Researcher: The target is a TIGR02647 family protein, with this sequence: MGNKSHTKDEKLMVCLYETALEANDVHAQFSRYDIGGKIGLHPKGIDTICVLLLQANFIKKGDQDKILLTKNGEELVHRLLRE

The starting design is a 76-residue minibinder: MREIRLSRRERRVVRRVVRRQRRRAEARGDEWEGEPTIYGNAYFVGQLALHGAPERLSPEELRVARRAARLLAAQQ

The two are predicted to dock like this:
Amino acid sequence: MGNKSHTKDEKLMVCLYETALEANDVHAQFSRYDIGGKIGLHPKGIDTICVLLLQANFIKKGDQDKILLTKNGEELVHRLLRE
Amino acid sequence: MREIRLSRRERRVVRRVVRRQRRRAEARGDEWEGEPTIYGNAYFVGQLALHGAPERLSPEELRVARRAARLLAAQQ
Repeated sequence: MGNKSHTKDEKLMVCLYETALEANDVHAQFSRYDIGGKIGLHPKGIDTICVLLLQANFIKKGDQDKILLTKNGEELVHRLLRE
Repeated sequence: MREIRLSRRERRVVRRVVRRQRRRAEARGDEWEGEPTIYGNAYFVGQLALHGAPERLSPEELRVARRAARLLAAQQ
């Protein structure tokens, strides 16, 4: 079953999770612009999405422009990937 | 940031759900960092309803969360 119907904000979280898994550290921080760039988002769109995800406690800020998933974000991504 | 058109009662329900889930997160040792806004809270509860966590919501909470999800989708 594909996940191709995910919204841009959901795609950002999934990409963040998968990138962290590839680095063997689900708590690793990554530049929001590197993650958003992988899924084709413009920087202004990345900023807008990250504000929403921070407010909803699905991501949290790391150093500088970096982000990482919260526990709520990890749980959401696990559910998104089973769909 | 856009506002979401929830009634006062619906806003109270959303805040109640978020407060309860924040306690769950804190009990797990997870910090809830973001400044709470009604829009972000509505997004959170909407995602719970859409993606298979209805057991965390009472029937009233689920109805409100589903409406929040529909309103957010309509703004796109």

How does it sit?

Modeller: Binder helix 2 lays Y43, F44, Q47 and H51 along a hydrophobic surface formed by target L52, L53, A56, F58, L76 and L80. In a binder loop, W32 rests against target N57. Binder R28 and R56 form salt bridges with target E75, as binder E55 does with target R79. All structures and outcomes here are computed predictions, untested by experiment.

Researcher: Call the best design so far the parent sequence. Does D30L+Q47F give better predicted affinity than the parent sequence has?

Modeller: No, far poorer, with no reliable bound structure. Binder D30 only grazes target K71, while Q47 hydrogen-bonds to target E10 and packs against F58 and L76. Phenylalanine cannot make that bond, but either mutation could be responsible.

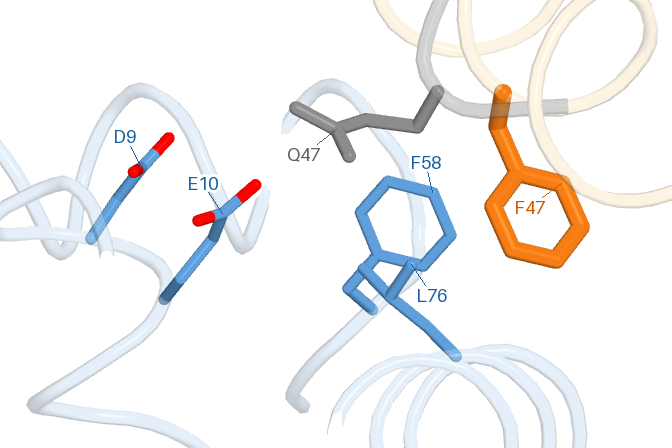
Q47F near target E10, F58 and L76, with the old side chain gray, the new one orange and target residues blue. Throughout, dashed lines are the polar contacts of just the one model drawn; the text counts only contacts that most of the models share.

Researcher: Categorise R28H+D30L: enhancing, reducing or neutral for predicted affinity.

Modeller: Reducing, and the binder's placement becomes uncertain. Binder R28 touches target K71, hydrogen-bonds to N72 and pairs with E75. Shorter, mostly uncharged histidine may replace it poorly, though D30L could also contribute.

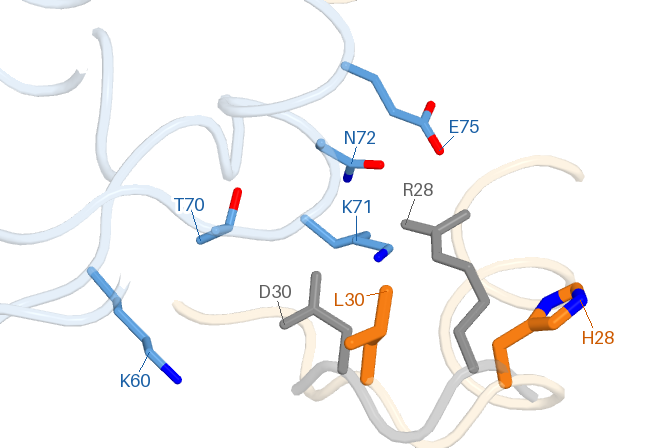
R28H+D30L near target K71, N72 and E75.

Researcher: Can you tell me whether L72Y damages the interface?

Modeller: Binding is predicted to hold. Binder L72, in helix 3, has no consistent target contact. Tyrosine reaches target L52, but binder R28 leaves target K71. The parent sequence stays.

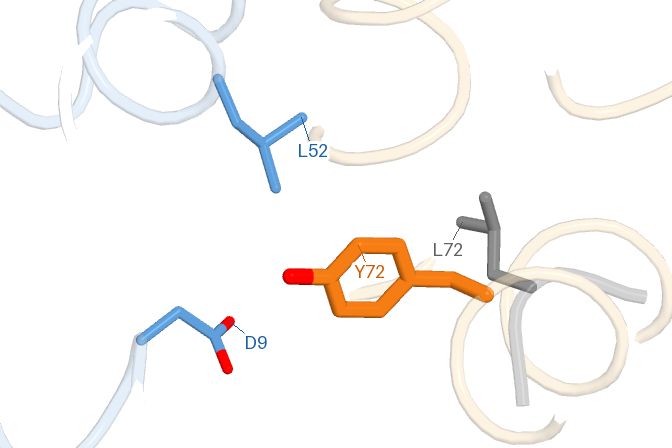
L72Y beside target D9 and L52.

Researcher: Where does W32V land relative to the parent sequence?

Modeller: Below it in predicted binding, without a dependable placement. Small, branched valine probably cannot replace the broad ring lying against target N57.

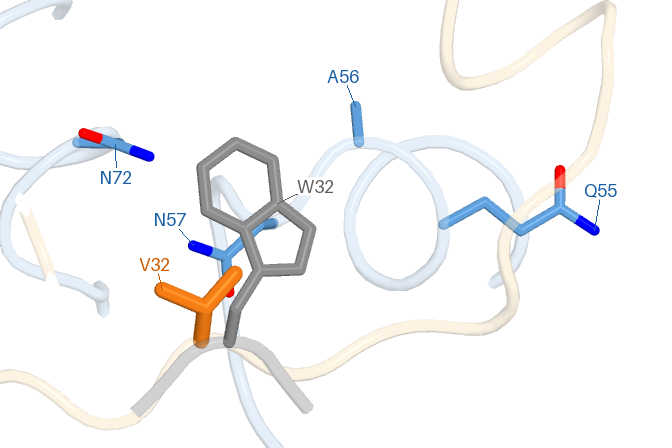
W32V overlaid on the earlier pose, near target Q55, A56 and N57.

Researcher: Is E33R something I'd regret ordering, binding-wise?

Modeller: Not really; predicted binding is about unchanged. Binder loop residue E33 lies against target K60 and hydrogen-bonds to the K61 backbone. Arginine merely brushes target N57, but binder R24 gains a salt bridge to target E75, perhaps compensating. E33 stays.

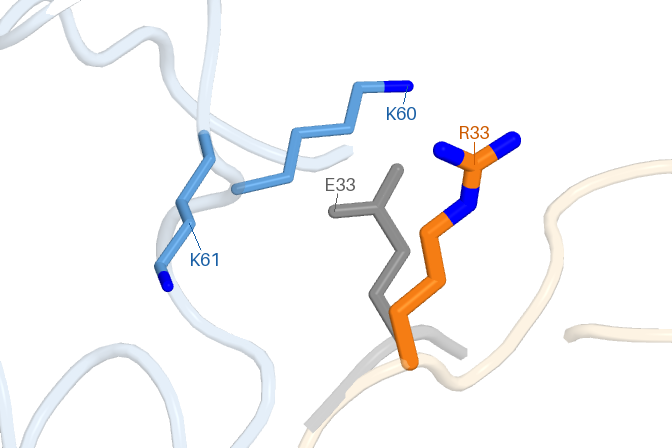
E33R beside target K60 and K61.

Researcher: Before I put H51Y on the order sheet, does it hurt binding?

Modeller: No, it is predicted to be essentially neutral, and isn't kept. Tyrosine loses histidine's hydrogen bonds to target E10 and E83 but still packs against L76 and L80. A backbone bond to target R79, and a new bond from binder Q47 to target D9, may offset that.

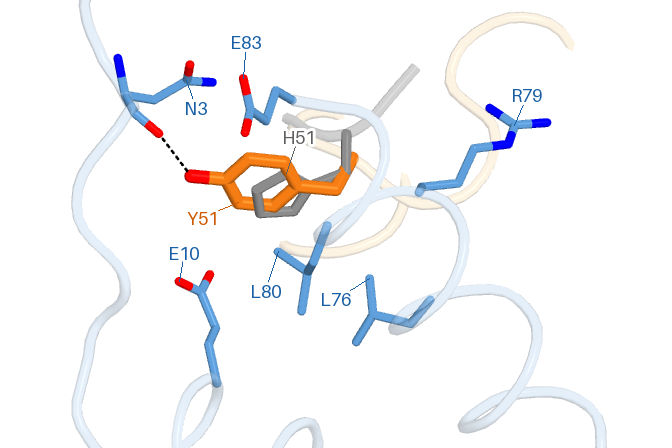
H51Y among target E10, L76, R79, L80 and E83.

Researcher: Does D30Y+W32H improve on the parent sequence's affinity?

Modeller: No, predicted affinity is far poorer, and no clear binding mode emerges. Histidine offers target N57 a smaller ring, while tyrosine replaces a loop charge with bulk. Their effects can't be separated.

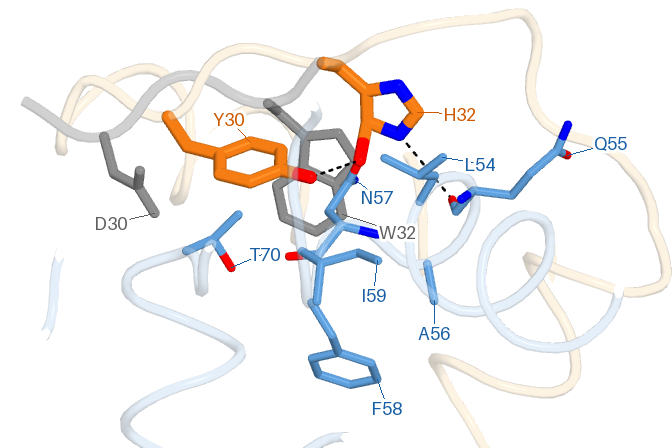
D30Y+W32H near target Q55, N57 and T70.

Researcher: How would you categorise E33D?

Modeller: Affinity-neutral in the prediction, and not adopted. Shorter aspartate loses the bond to the target K61 backbone and only skims N57 and K60. Together with E33R, this suggests that glutamate's contacts are dispensable.

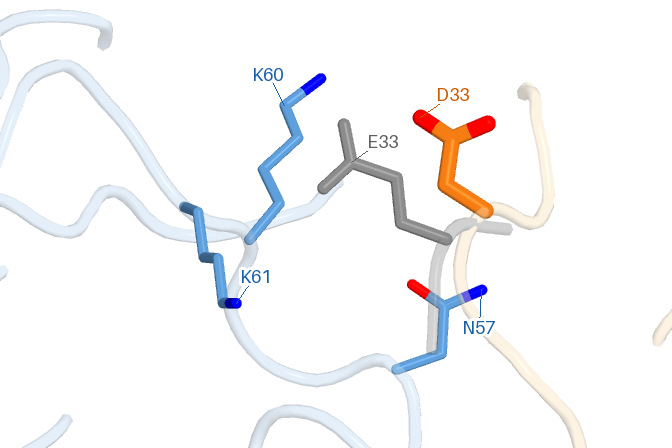
E33D near target N57, K60 and K61.

Researcher: Does W32Y+Q47N damage the interface?

Modeller: Yes, binding is expected to suffer, and the new contacts are uncertain. Asparagine may be too short to reach target E10, F58 and L76 as glutamine does, but the ring facing target N57 shrinks too.

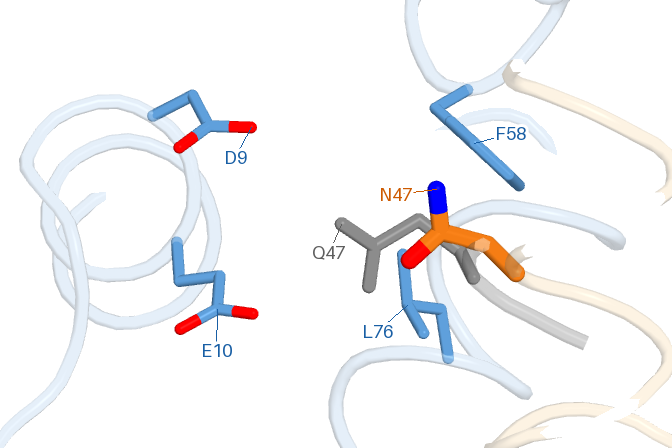
Q47N near target E10, F58 and L76.

Researcher: Where does W32Y alone land?

Modeller: Below the parent sequence in predicted binding, again with no settled placement, so it hurts without Q47N. Even another aromatic falls short beside target N57, suggesting that tryptophan's size or ring NH matters.

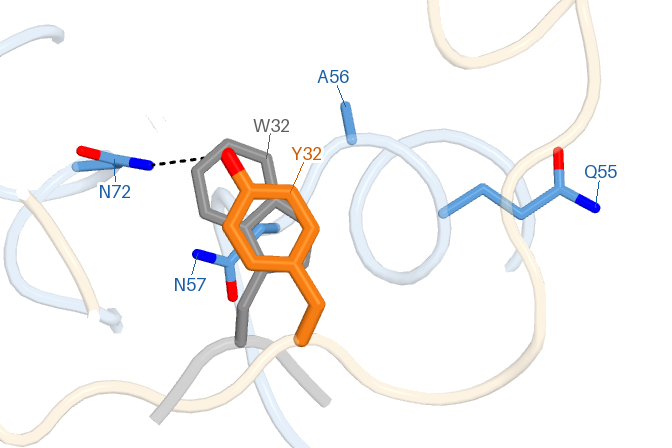
W32Y beside target Q55, A56 and N57.

Researcher: Would I regret ordering F44W?

Modeller: Probably; predicted binding gets worse. Binder F44 sits against target A56 and F58. Tryptophan may be too bulky there, though there is no trustworthy bound structure to confirm it.

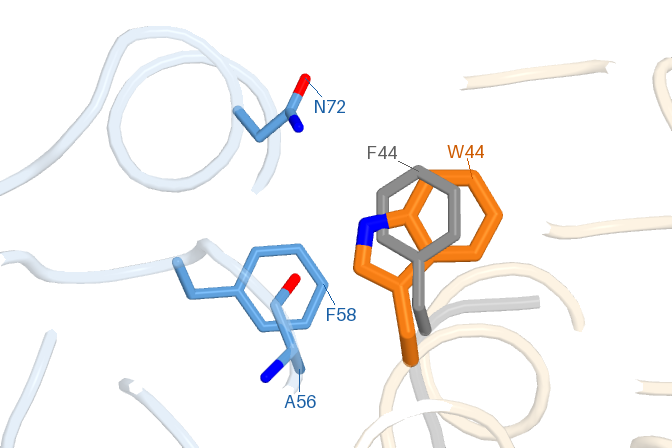
F44W beside target A56, F58 and N72.

Researcher: Before I order T37S+Q47E, does it hurt binding?

Modeller: No, it is predicted to help, and this design becomes the parent sequence. Serine keeps the loop's hydrogen bond to target Q55. Glutamate keeps the packing against target F58 and L76, but trades a hydrogen bond with E10 for close contact between like charges. Binder R28 also slips off target K71. These contacts don't explain the gain, and neither mutation is isolated.

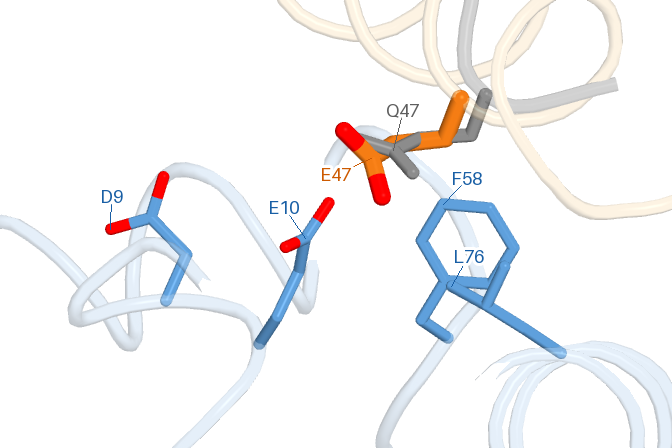
Q47E near target E10, F58 and L76.

Researcher: Does R28Y give better affinity than this new parent sequence has?

Modeller: No, predicted affinity is about equal, so R28 stays. Tyrosine gives up the salt bridge to target E75 and leans on K71. Binder D30 may compensate, exchanging its packing against target K71 for a bond to that residue's backbone, a salt bridge to target K60 and contact with T70.

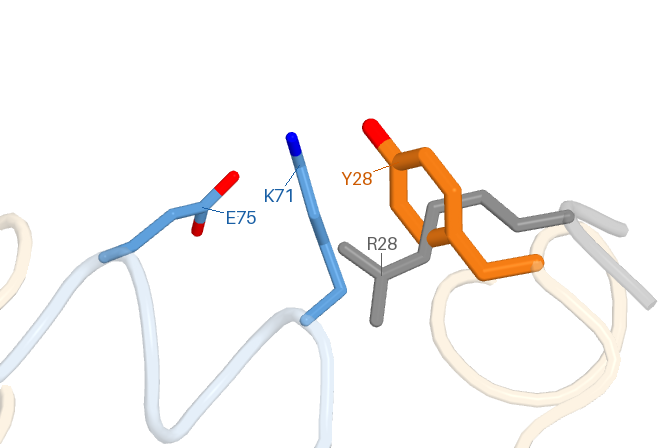
R28Y near target K71 and E75, with the old binder overlaid on the new pose.

Researcher: Categorise Y43L: enhancing, reducing or neutral.

Modeller: Affinity-enhancing, as modelled, and it joins the parent sequence. Leucine loses tyrosine's hydrogen bond to target D9 but still covers L52, L53, A56 and F58. Binder W32 gains packing against target A56 and a hydrogen bond to the Q55 backbone, while binder E33 regains its bond to the target K61 backbone. The smaller hydrophobic side chain may let the loop settle closer.

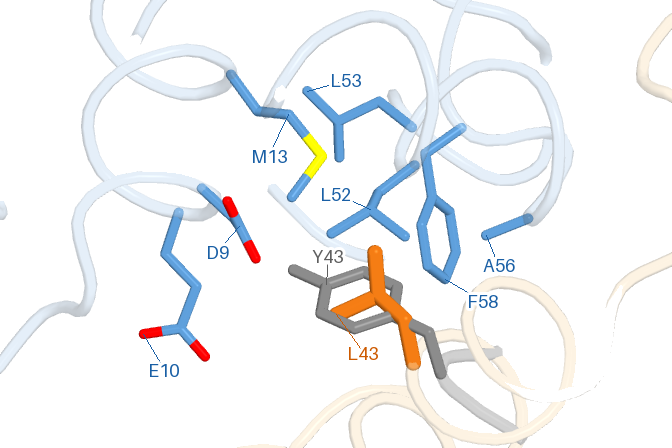
Y43L among target D9, L52, L53, A56 and F58.

Researcher: Can you tell me whether R28H+G34V damages the interface?

Modeller: Yes, predicted binding suffers greatly. Histidine loses arginine's bonds to target N72 and E75. Valine touches target L54 and Q55, but glycine's backbone bond to L54 disappears. Binder D30 gains the same contacts as with R28Y. Since that design tolerates losing arginine, the loop may need glycine's flexibility, though histidine remains a suspect.

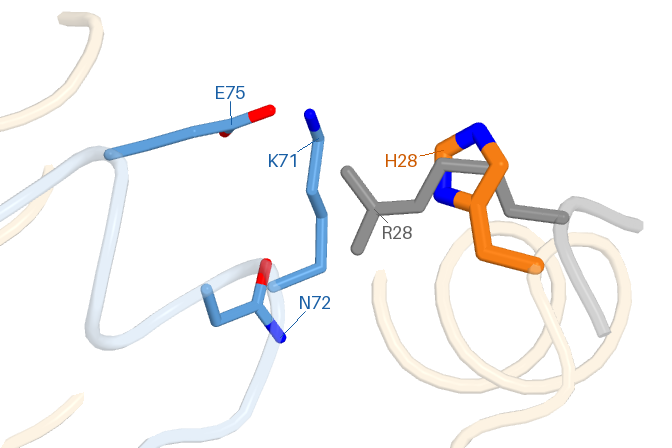
R28H near target K71, N72 and E75.

Researcher: Where does D30Y+H51G land relative to the parent sequence?

Modeller: Far below it in predicted binding, with no credible placement. Glycine removes the side chain that bonds to target E10 and E83 and covers L80, and may destabilise helix 2. D30Y, beside target K71, could share the blame.

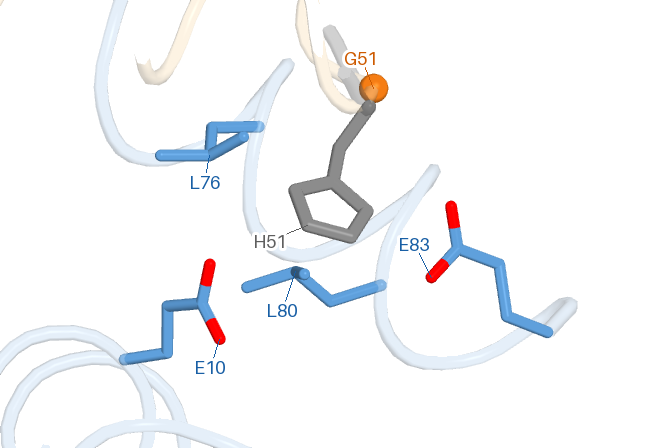
H51G overlaid on the earlier pose, near target E10, L80 and E83.

Researcher: Is Y39L+L72Y something I'd regret ordering?

Modeller: No, it improves predicted binding, and both mutations are kept. Binder position 39 only grazes target L52 either way, while Y72 adds packing against L52 and a hydrogen bond to target D9. L72Y alone is neutral in the starting design, where binder Y43 bonds to D9. Y43L may have freed that partner, or Y39L may contribute.

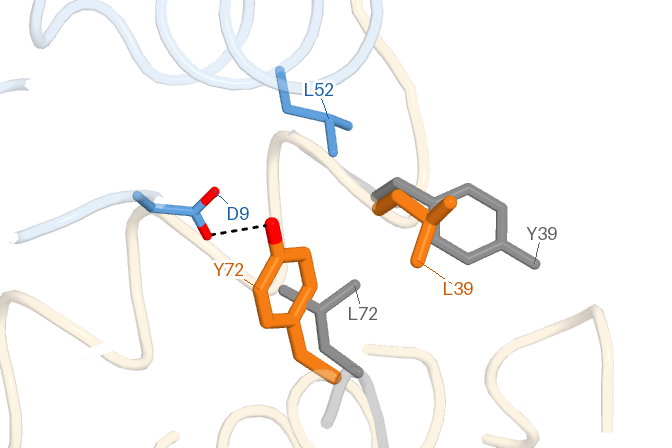
Y39L+L72Y beside target D9 and L52.

Researcher: Which design is best overall?

Modeller: The one carrying T37S+Y39L+Y43L+Q47E+L72Y. Its interface is confidently modelled, and its predicted binding is far better than the starting design's: MREIRLSRRERRVVRRVVRRQRRRAEARGDEWEGEPSILGNALFVGELALHGAPERLSPEELRVARRAARLYAAQQ

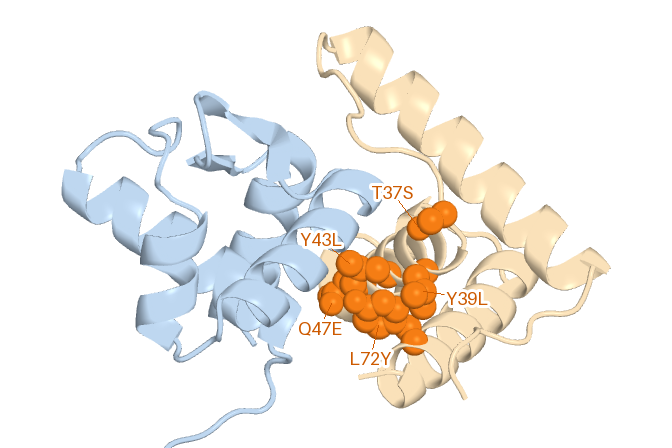
The final complex, with the target pale blue, the binder pale orange and the mutated side chains as orange spheres.

Researcher: What does this target want from a binder?

Modeller: The predictions favor moderately sized hydrophobic side chains at the centre: binder L43 and F44 over target L52, L53, A56 and F58. In the loop, they favor tryptophan at binder position 32, against target Q55 to N57, and possibly glycine at 34. Binder S37 and E47 are favored as a pair, for unclear reasons.

Around the edge, the favored design combines packing with polar bonds: binder Y72 reaches target D9, and binder H51 reaches target E10 and E83. Binder R28 and R56 pair with target E75, and binder E55 with target R79. There is some latitude, since tyrosine is tolerated at binder position 28 or 51, and either charge at 33.

The predictions disfavor shrinking binder W32 or enlarging F44. Designs with leucine or tyrosine at binder position 30, histidine at 28, valine at 34, phenylalanine or asparagine at 47, or glycine at 51 also fare worse, but each appears only alongside another mutation, so those warnings are less certain.